Q: How does a binder hold on to a helical surface where phenylalanine and leucine lie among lysines and acidic residues? It has to cover the greasy groups without leaving a buried charge unpartnered. The target here is chromosome 2 open reading frame 76, from Theria, and the binder is a nanobody.

Target sequence: MSSEKATITVRLIRSFEHRNFKPLVYHGVNLDQTVKEFIVFLKKDVPLRTGLPPPFKHYKYDKMKIIHQAHKSKTNELVLSLEDDDRLLLKEDWTMKAAGVANETEIAFFCEEDYKNYKANPVSSW

Starting nanobody: QVQLQESGGGLVQAGGSLRLSCAASGSISSLFYAGWYRQAPGKEREFVATILRSGSTFYADSVKGRFTISRDNAKNTVYLQMNSLKPEDTAVYYCAVDTSASDEFSEEDFYWGQGTQVTVSS

Structure prediction before any mutation:
Amino acid sequence: MSSEKATITVRLIRSFEHRNFKPLVYHGVNLDQTVKEFIVFLKKDVPLRTGLPPPFKHYKYDKMKIIHQAHKSKTNELVLSLEDDDRLLLKEDWTMKAAGVANETEIAFFCEEDYKNYKANPVSSW
Amino acid sequence: QVQLQESGGGLVQAGGSLRLSCAASGSISSLFYAGWYRQAPGKEREFVATILRSGSTFYADSVKGRFTISRDNAKNTVYLQMNSLKPEDTAVYYCAVDTSASDEFSEEDFYWGQGTQVTVSS
Repeated sequence: MSSEKATITVRLIRSFEHRNFKPLVYHGVNLDQTVKEFIVFLKKDVPLRTGLPPPFKHYKYDKMKIIHQAHKSKTNELVLSLEDDDRLLLKEDWTMKAAGVANETEIAFFCEEDYKNYKANPVSSW
Repeated sequence: QVQLQESGGGLVQAGGSLRLSCAASGSISSLFYAGWYRQAPGKEREFVATILRSGSTFYADSVKGRFTISRDNAKNTVYLQMNSLKPEDTAVYYCAVDTSASDEFSEEDFYWGQGTQVTVSS
């Protein structure tokens, strides 16, 4: 059975509070691979990217969440919706496809600890 | 200590093919991450292709369908087969390897090759 390949936008989020994020686009992503494999690739590739400010290269990213179009329209000022974690946080042992990733999906990549802290006190410093 | 030896670059006509090799030697047990990056004059270094120890591969959109990354674990060597070359592929190509079993990036376990020039004439 043919592997499904996709174009994925990865939104690197350094700070929820200060809305510090940068998008990266990856093409030819195999959706039959596990989420863990994609995370490992990103952890190795991001530090090597030119064009990213050093703080984005050295930041500890360890969690992914799908950025749903409905959430983006509803919360224009948030870098990532705080809703639907149980459905939209990517489970590492699942395939990308099983986790809900499709062609042209945008995925947030961030530090889980920072996300939890922000959810507990969602104050924006802009 | 790990040393990387790149080979296979050169001058080629548009539509032609080249095969780059990057052989790692020294105190290594395995290549956990191996890839190719390229830098054209006046441009920033860009991602070309990566292969993980698991065999998973990733390609930049500009090269997918034309370039194939592969590896020979017995020789600790990674290859980039470049077909249907275009003048836009002209760049210095750098091999990049990580010898760490950790999922995290570590500068101590990461190595760049010296680069090999690929020139594609029209």

A: Every structure and change in binding discussed here is a computational prediction, with no measurement behind it. Residues are numbered sequentially along each chain, without an antibody scheme. All swaps are in the nanobody, and each mutant is compared with the parent, meaning the best design so far.

Q: What does F58R do in CDR2?

A: F58 rests against the target's Q33, F38 and F41. The predicted effect is strongly negative, and the mutant has no reliable binding pose. A flexible, charged arginine is probably a poor substitute for a ring lying against two other rings.

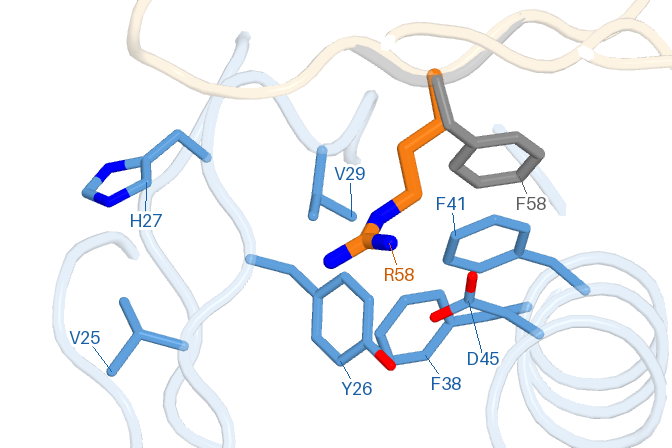
F58R overlaid on the parent's pose near target H27, F38 and F41, with the old side chain gray, the new one orange and target residues blue. In every panel, a dashed line is a polar contact in that particular model; some don't hold up in repeat predictions, and the text doesn't count them.

Q: And T50M together with F105V?

A: The nanobody's T50, in CDR2, touches target F41, while F105 in CDR3 covers target P47 and L48. The pair is predicted to impair binding severely, leaving no dependable placement. Methionine may crowd its site, or valine may cover too little, but this mutant cannot separate the two.

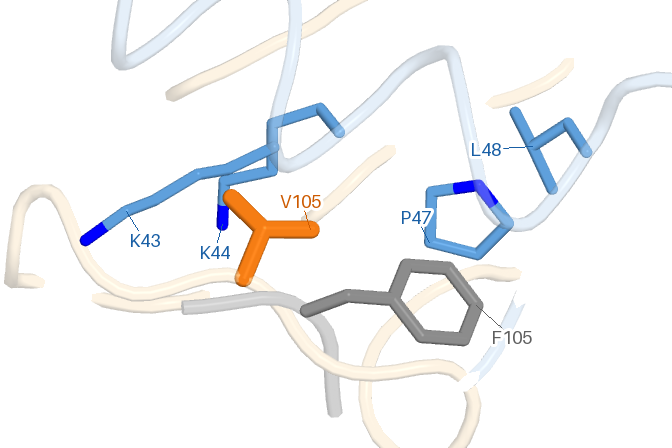
F105V laid onto the parent's pose beside target K43, K44, P47 and L48.

Q: What if F105V comes with E104D instead?

A: E104, next to F105 in CDR3, forms a salt bridge with target K43 and a backbone hydrogen bond to target K44. The predicted effect is large and negative, and the new contacts are uncertain. Aspartate keeps the charge but is one carbon shorter, so both swaps could leave the loop short of its partners.

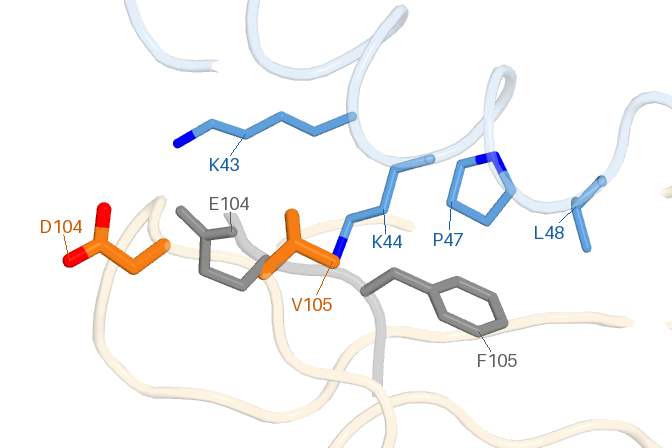
F105V and E104D with target K43, K44, P47 and L48.

Q: How does F58N fare?

A: It removes the ring that meets target Q33, F38 and F41, and is predicted to impair binding greatly. No trustworthy pose emerges. Since neutral asparagine suffers as arginine does, the lost aromatic surface is a likelier explanation than charge alone.

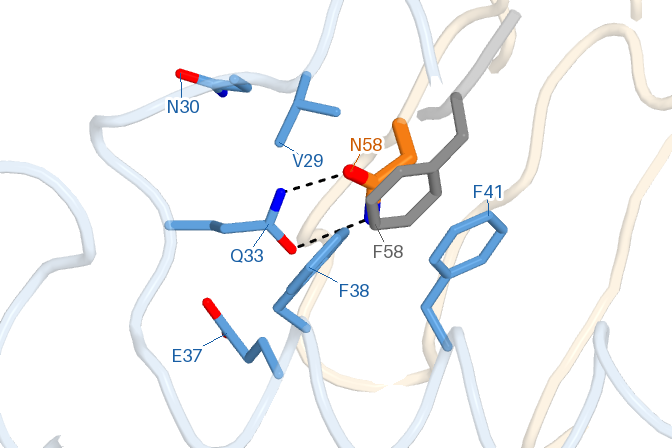
F58N with target Q33, E37, F38 and F41.

Q: What about S56F with D98G?

A: S56 in CDR2 hydrogen-bonds to target E37, and D98 in CDR3 makes a salt bridge with target K44. Together the swaps have a strongly negative predicted effect, with no clear docking arrangement. Neither new side chain can make the old polar interaction, so either loss could be responsible.

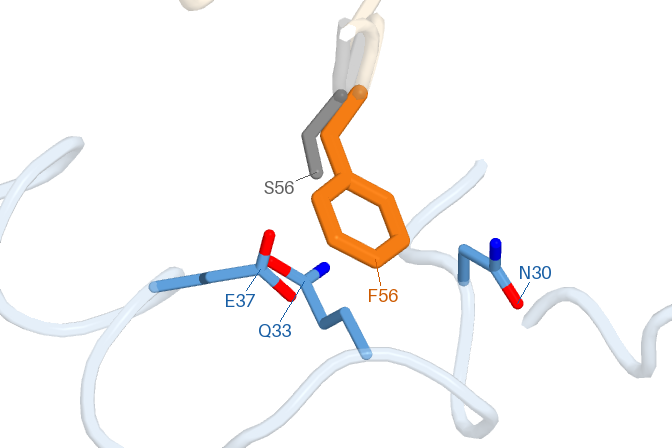
S56F superimposed on the parent's pose near target N30, Q33 and E37.

Q: What happens with F105I alone?

A: The ring over target P47 and L48 is replaced, and this is predicted to impair binding sharply. The mutant cannot be placed with confidence. Isoleucine is hydrophobic too, which suggests that reach or shape matters here.

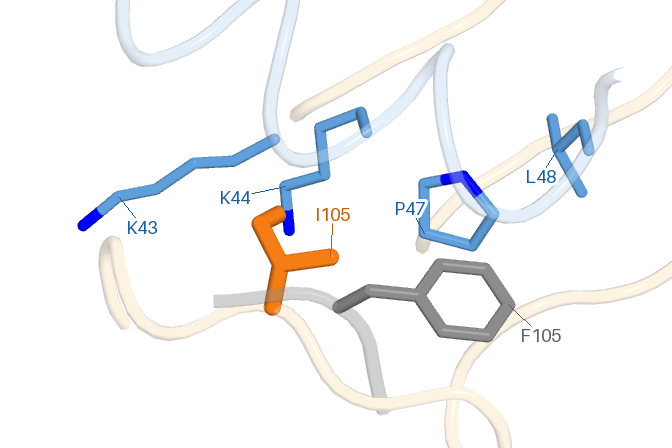
F105I on the parent's pose, with target K43, K44, P47 and L48.

Q: And F110P, further along CDR3?

A: F110 leans on target L48. The predicted effect is very negative, and no credible pose remains. Proline removes the ring, restricts the backbone and lacks an amide hydrogen, so it may distort the loop.

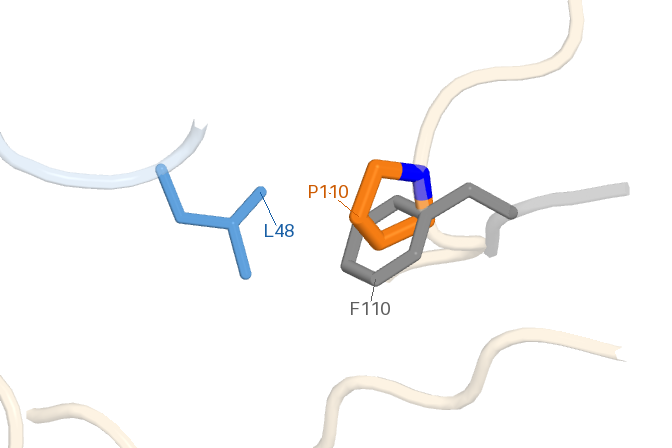
F110P overlaid on the parent's pose beside target L48.

Q: What does D103T change?

A: D103 in CDR3 pairs with the charge of target K36 and touches target V40. The swap is predicted to impair binding heavily. There are no reliable new contacts to inspect, but neutral threonine cannot keep the salt bridge, a plausible cause.

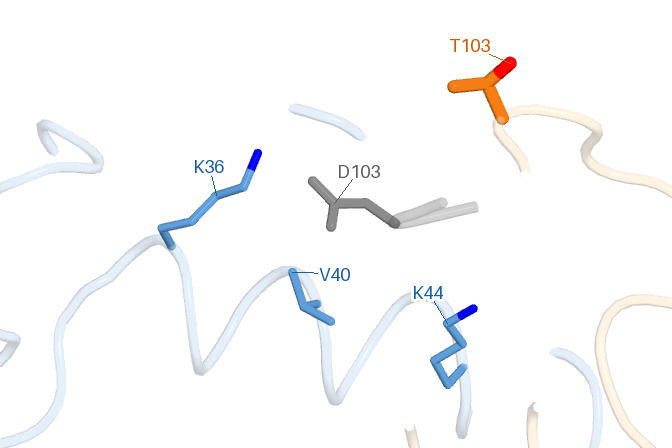
D103T laid onto the parent's pose near target K36, V40 and K44.

Q: How about E104R?

A: E104 is the salt-bridge partner of target K43. Reversing its charge has a large negative predicted effect, and the binding geometry is unresolved. An attraction presumably becomes a repulsion between arginine and lysine.

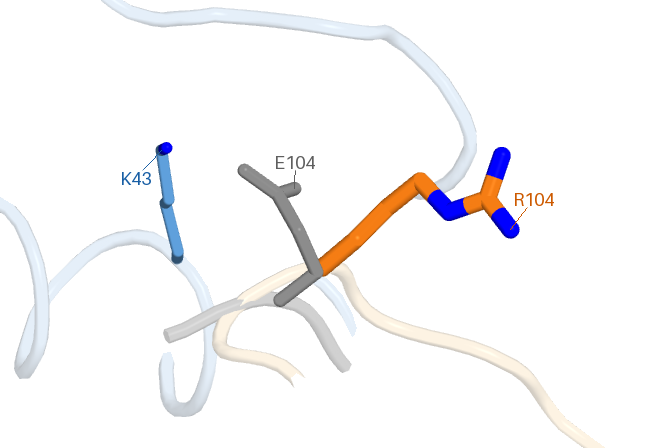
E104R with target K43.

Q: And S100K, in the same loop?

A: S100 only grazes target K44, yet the swap is predicted to impair binding severely, with no settled pose. So faint a contact does not explain this. An added positive charge may be unwelcome in an acidic loop facing lysines, but that is conjecture.

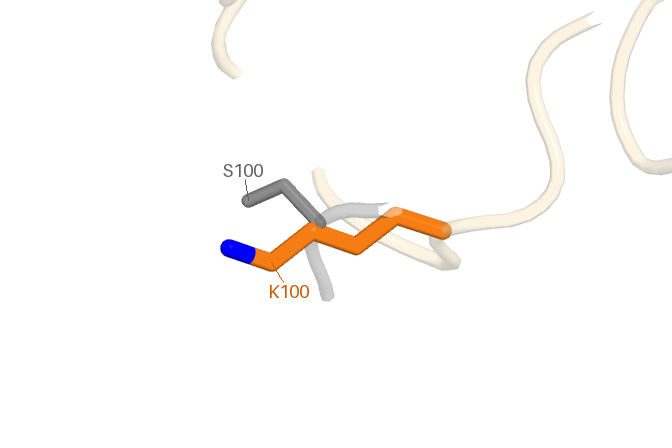
S100K, with no target residue close enough to be drawn.

Q: What does S56Y do?

A: S56 offers its hydroxyl to target E37. The predicted effect is negative, and the mutant's placement is uncertain. Tyrosine carries its hydroxyl much farther out, on a bulky ring, and probably cannot reproduce that hydrogen bond. The starting design is still the parent.

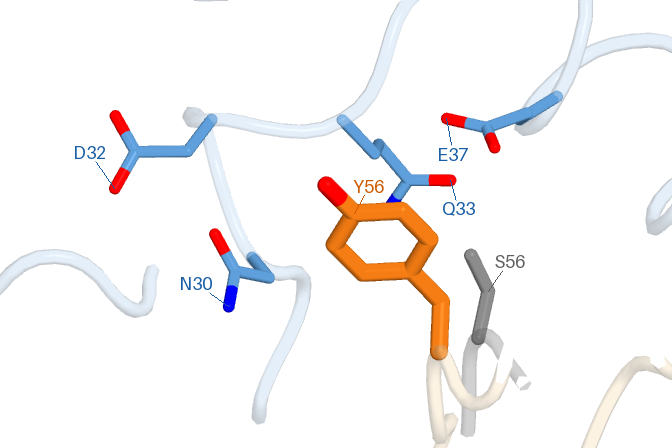
S56Y with target N30, D32, Q33 and E37.

Q: What about Y33F in CDR1?

A: Y33 lies against target K44 and L48. Removing its hydroxyl is predicted to improve binding greatly, and this mutant becomes the parent. F33 keeps both contacts and adds target F41. The plain ring probably settles better into this hydrophobic patch, with no polar group to strip of water.

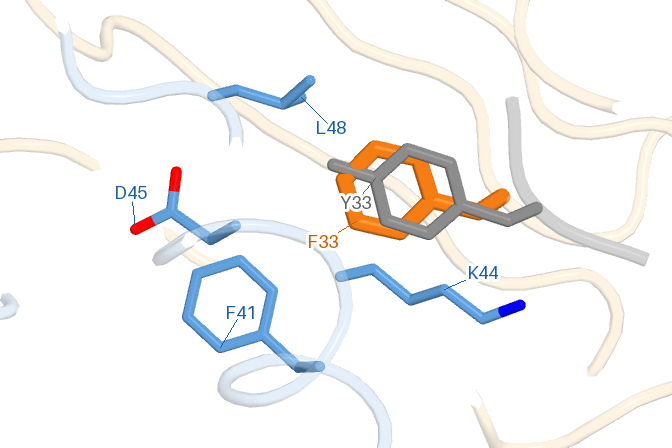
Y33F with target F41, K44, D45 and L48.

Q: On that parent, what do F58Y and F110V do together?

A: F58 sits against target Q33, F38 and F41, and F110 against target L48. The predicted effect is positive, so both swaps are carried forward. Y58 preserves the ring's contacts and adds a hydrogen bond to Q33, while V110 still reaches L48. Elsewhere, the nanobody's F33 gains contact with target D45, its L52 meets target E37, and its E44 gains a hydrogen bond to target T50. The tyrosine's new bond is an appealing explanation, but neither swap appears alone, so the credit stays with the pair.

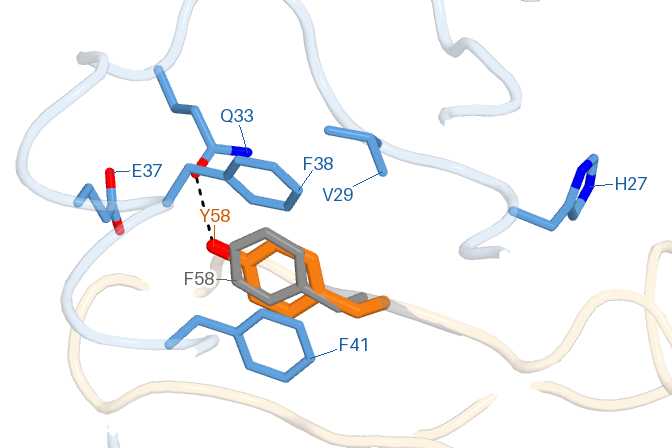
F58Y with target V29, Q33, F38 and F41.

Q: And Y59D in CDR2?

A: Y59 rests on target H27, and their backbones share a hydrogen bond. The swap is predicted to impair binding, so the parent stays. D59 retains both interactions, and the nanobody's Y58 even gains contact with target V29, so the contacts do not account for the result. The lost ring may help support the nanobody's own structure.

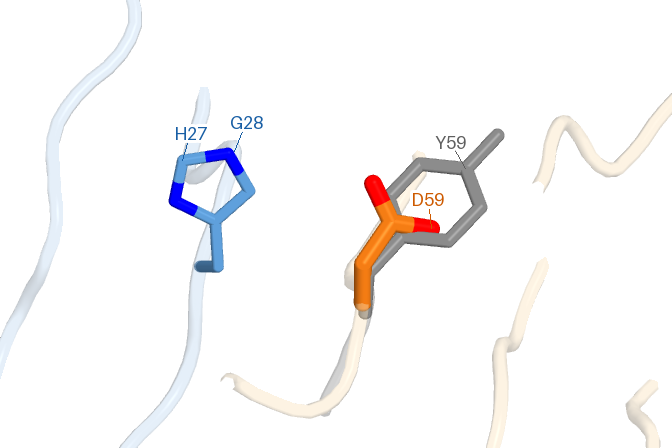
Y59D with target H27 and G28.

Q: What happens with S54D?

A: S54 in CDR2 hydrogen-bonds to target E37. Here the predicted effect is strongly negative, and no convincing pose is found. Aspartate would replace a hydrogen-bond donor with a negative charge beside the glutamate, and the two likely repel.

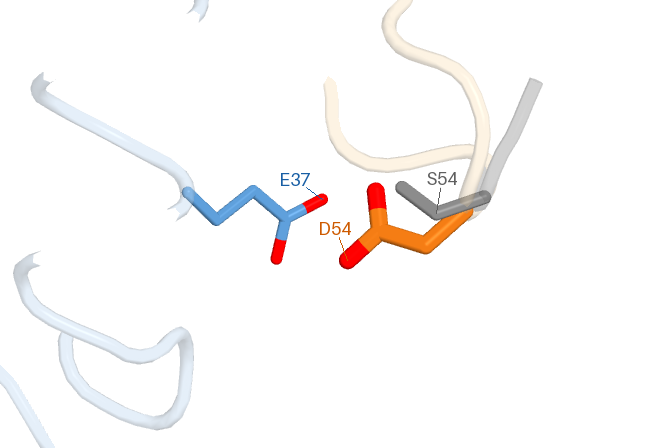
S54D superimposed on the parent's pose beside target E37.

Q: How does S56N fare?

A: S56 also bonds to target E37. Asparagine is predicted to improve binding and joins the parent. N56 keeps that hydrogen bond, adds one to target N30 and touches target Q33. The nanobody's Y58 and D103 also gain packing against target V29 and K36, respectively. A compact amide seems able to link neighboring polar groups where an aromatic ring fits poorly.

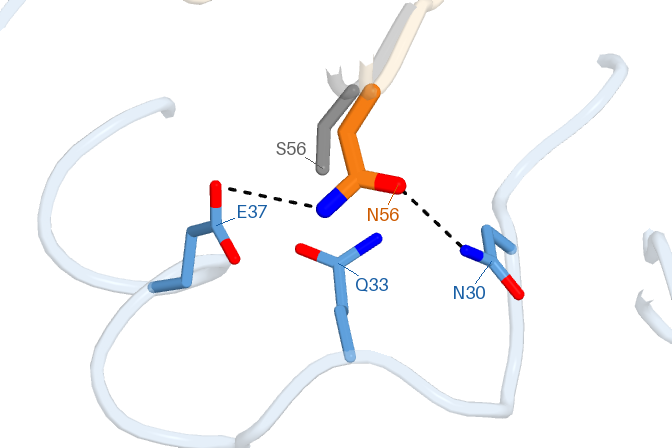
S56N with target N30, Q33 and E37.

Q: What about T50S with L52E, both in CDR2?

A: The nanobody's T50 contacts target F41, and its L52 lies along target E37. The predicted effect is negative, and neither swap is kept. S50 scarcely reaches F41, and E52 only brushes E37 and F41. The nanobody's F33 also loses target D45 and L48, and its S54 loses the bond to E37. A missing methyl group, a new acid beside E37, or both may loosen the surrounding interface.

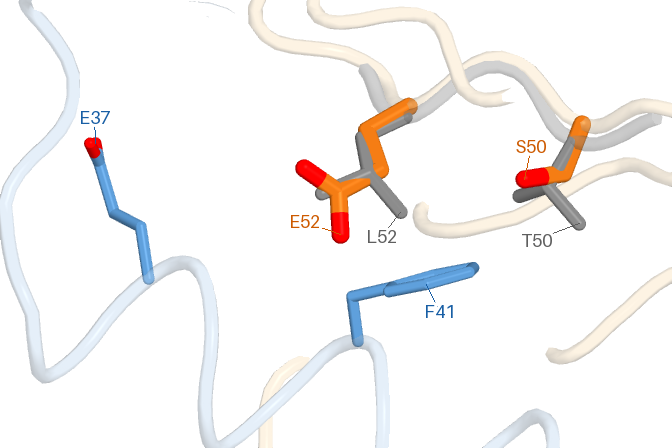
L52E and T50S with target E37 and F41.

Q: And F105L?

A: F105 still covers target P47 and L48. Leucine there is predicted to impair binding, leaving the parent unchanged. L105 touches both residues and target K44 as well, but the nanobody's D103 loses its packing against target K36, and its V110 loses L48. The ring may hold CDR3 in a position that serves its neighbors.

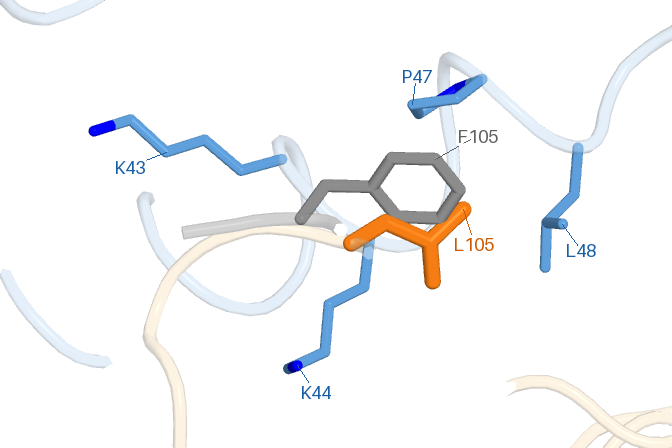
F105L with target K43, K44, P47 and L48.

Q: Which design comes out best overall?

A: The one carrying Y33F, S56N, F58Y and F110V. Together these swaps are predicted to improve binding greatly over the start, and the interface is modelled with confidence.

Final nanobody: QVQLQESGGGLVQAGGSLRLSCAASGSISSLFFAGWYRQAPGKEREFVATILRSGNTYYADSVKGRFTISRDNAKNTVYLQMNSLKPEDTAVYYCAVDTSASDEFSEEDVYWGQGTQVTVSS

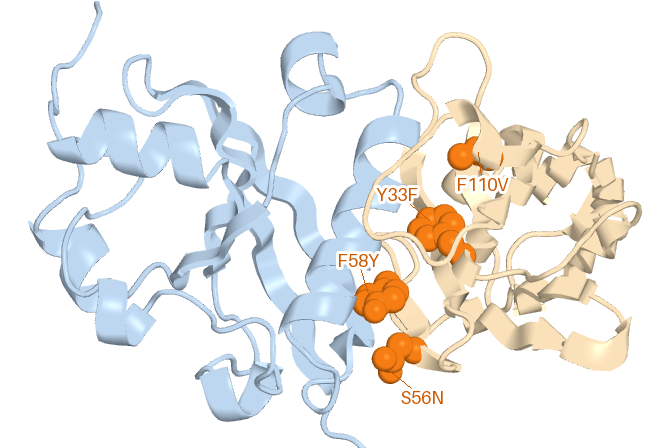
The whole final complex, with the target pale blue, the nanobody pale orange and the side chains changed by Y33F, S56N, F58Y and F110V as orange spheres.

Q: So what does this target want from a binder?

A: The predictions favor aromatic rings over its hydrophobic surface: phenylalanine at binder position 33 against target F41 and L48, a ring at 58 against target F38 and F41, and phenylalanine at 105 over target P47 and L48. Tyrosine at 58 and valine at 110 are favored as a pair. The framework's Y37, F47 and W112 help cover the same surface, though no swap probes them.

Around that core, they favor matched polar partners. The binder's acidic D98, D103 and E104 face target K44, K36 and K43, while its small neutral donors, S54 and N56, meet target E37.

They disfavor non-aromatic replacements at binder positions 58 and 105, bulky rings at 56, proline at 110 and aspartate at 59. They also argue against adding acids near target E37, and against removing acids or adding positive charge where CDR3 faces the lysines, although some of that evidence comes from paired swaps.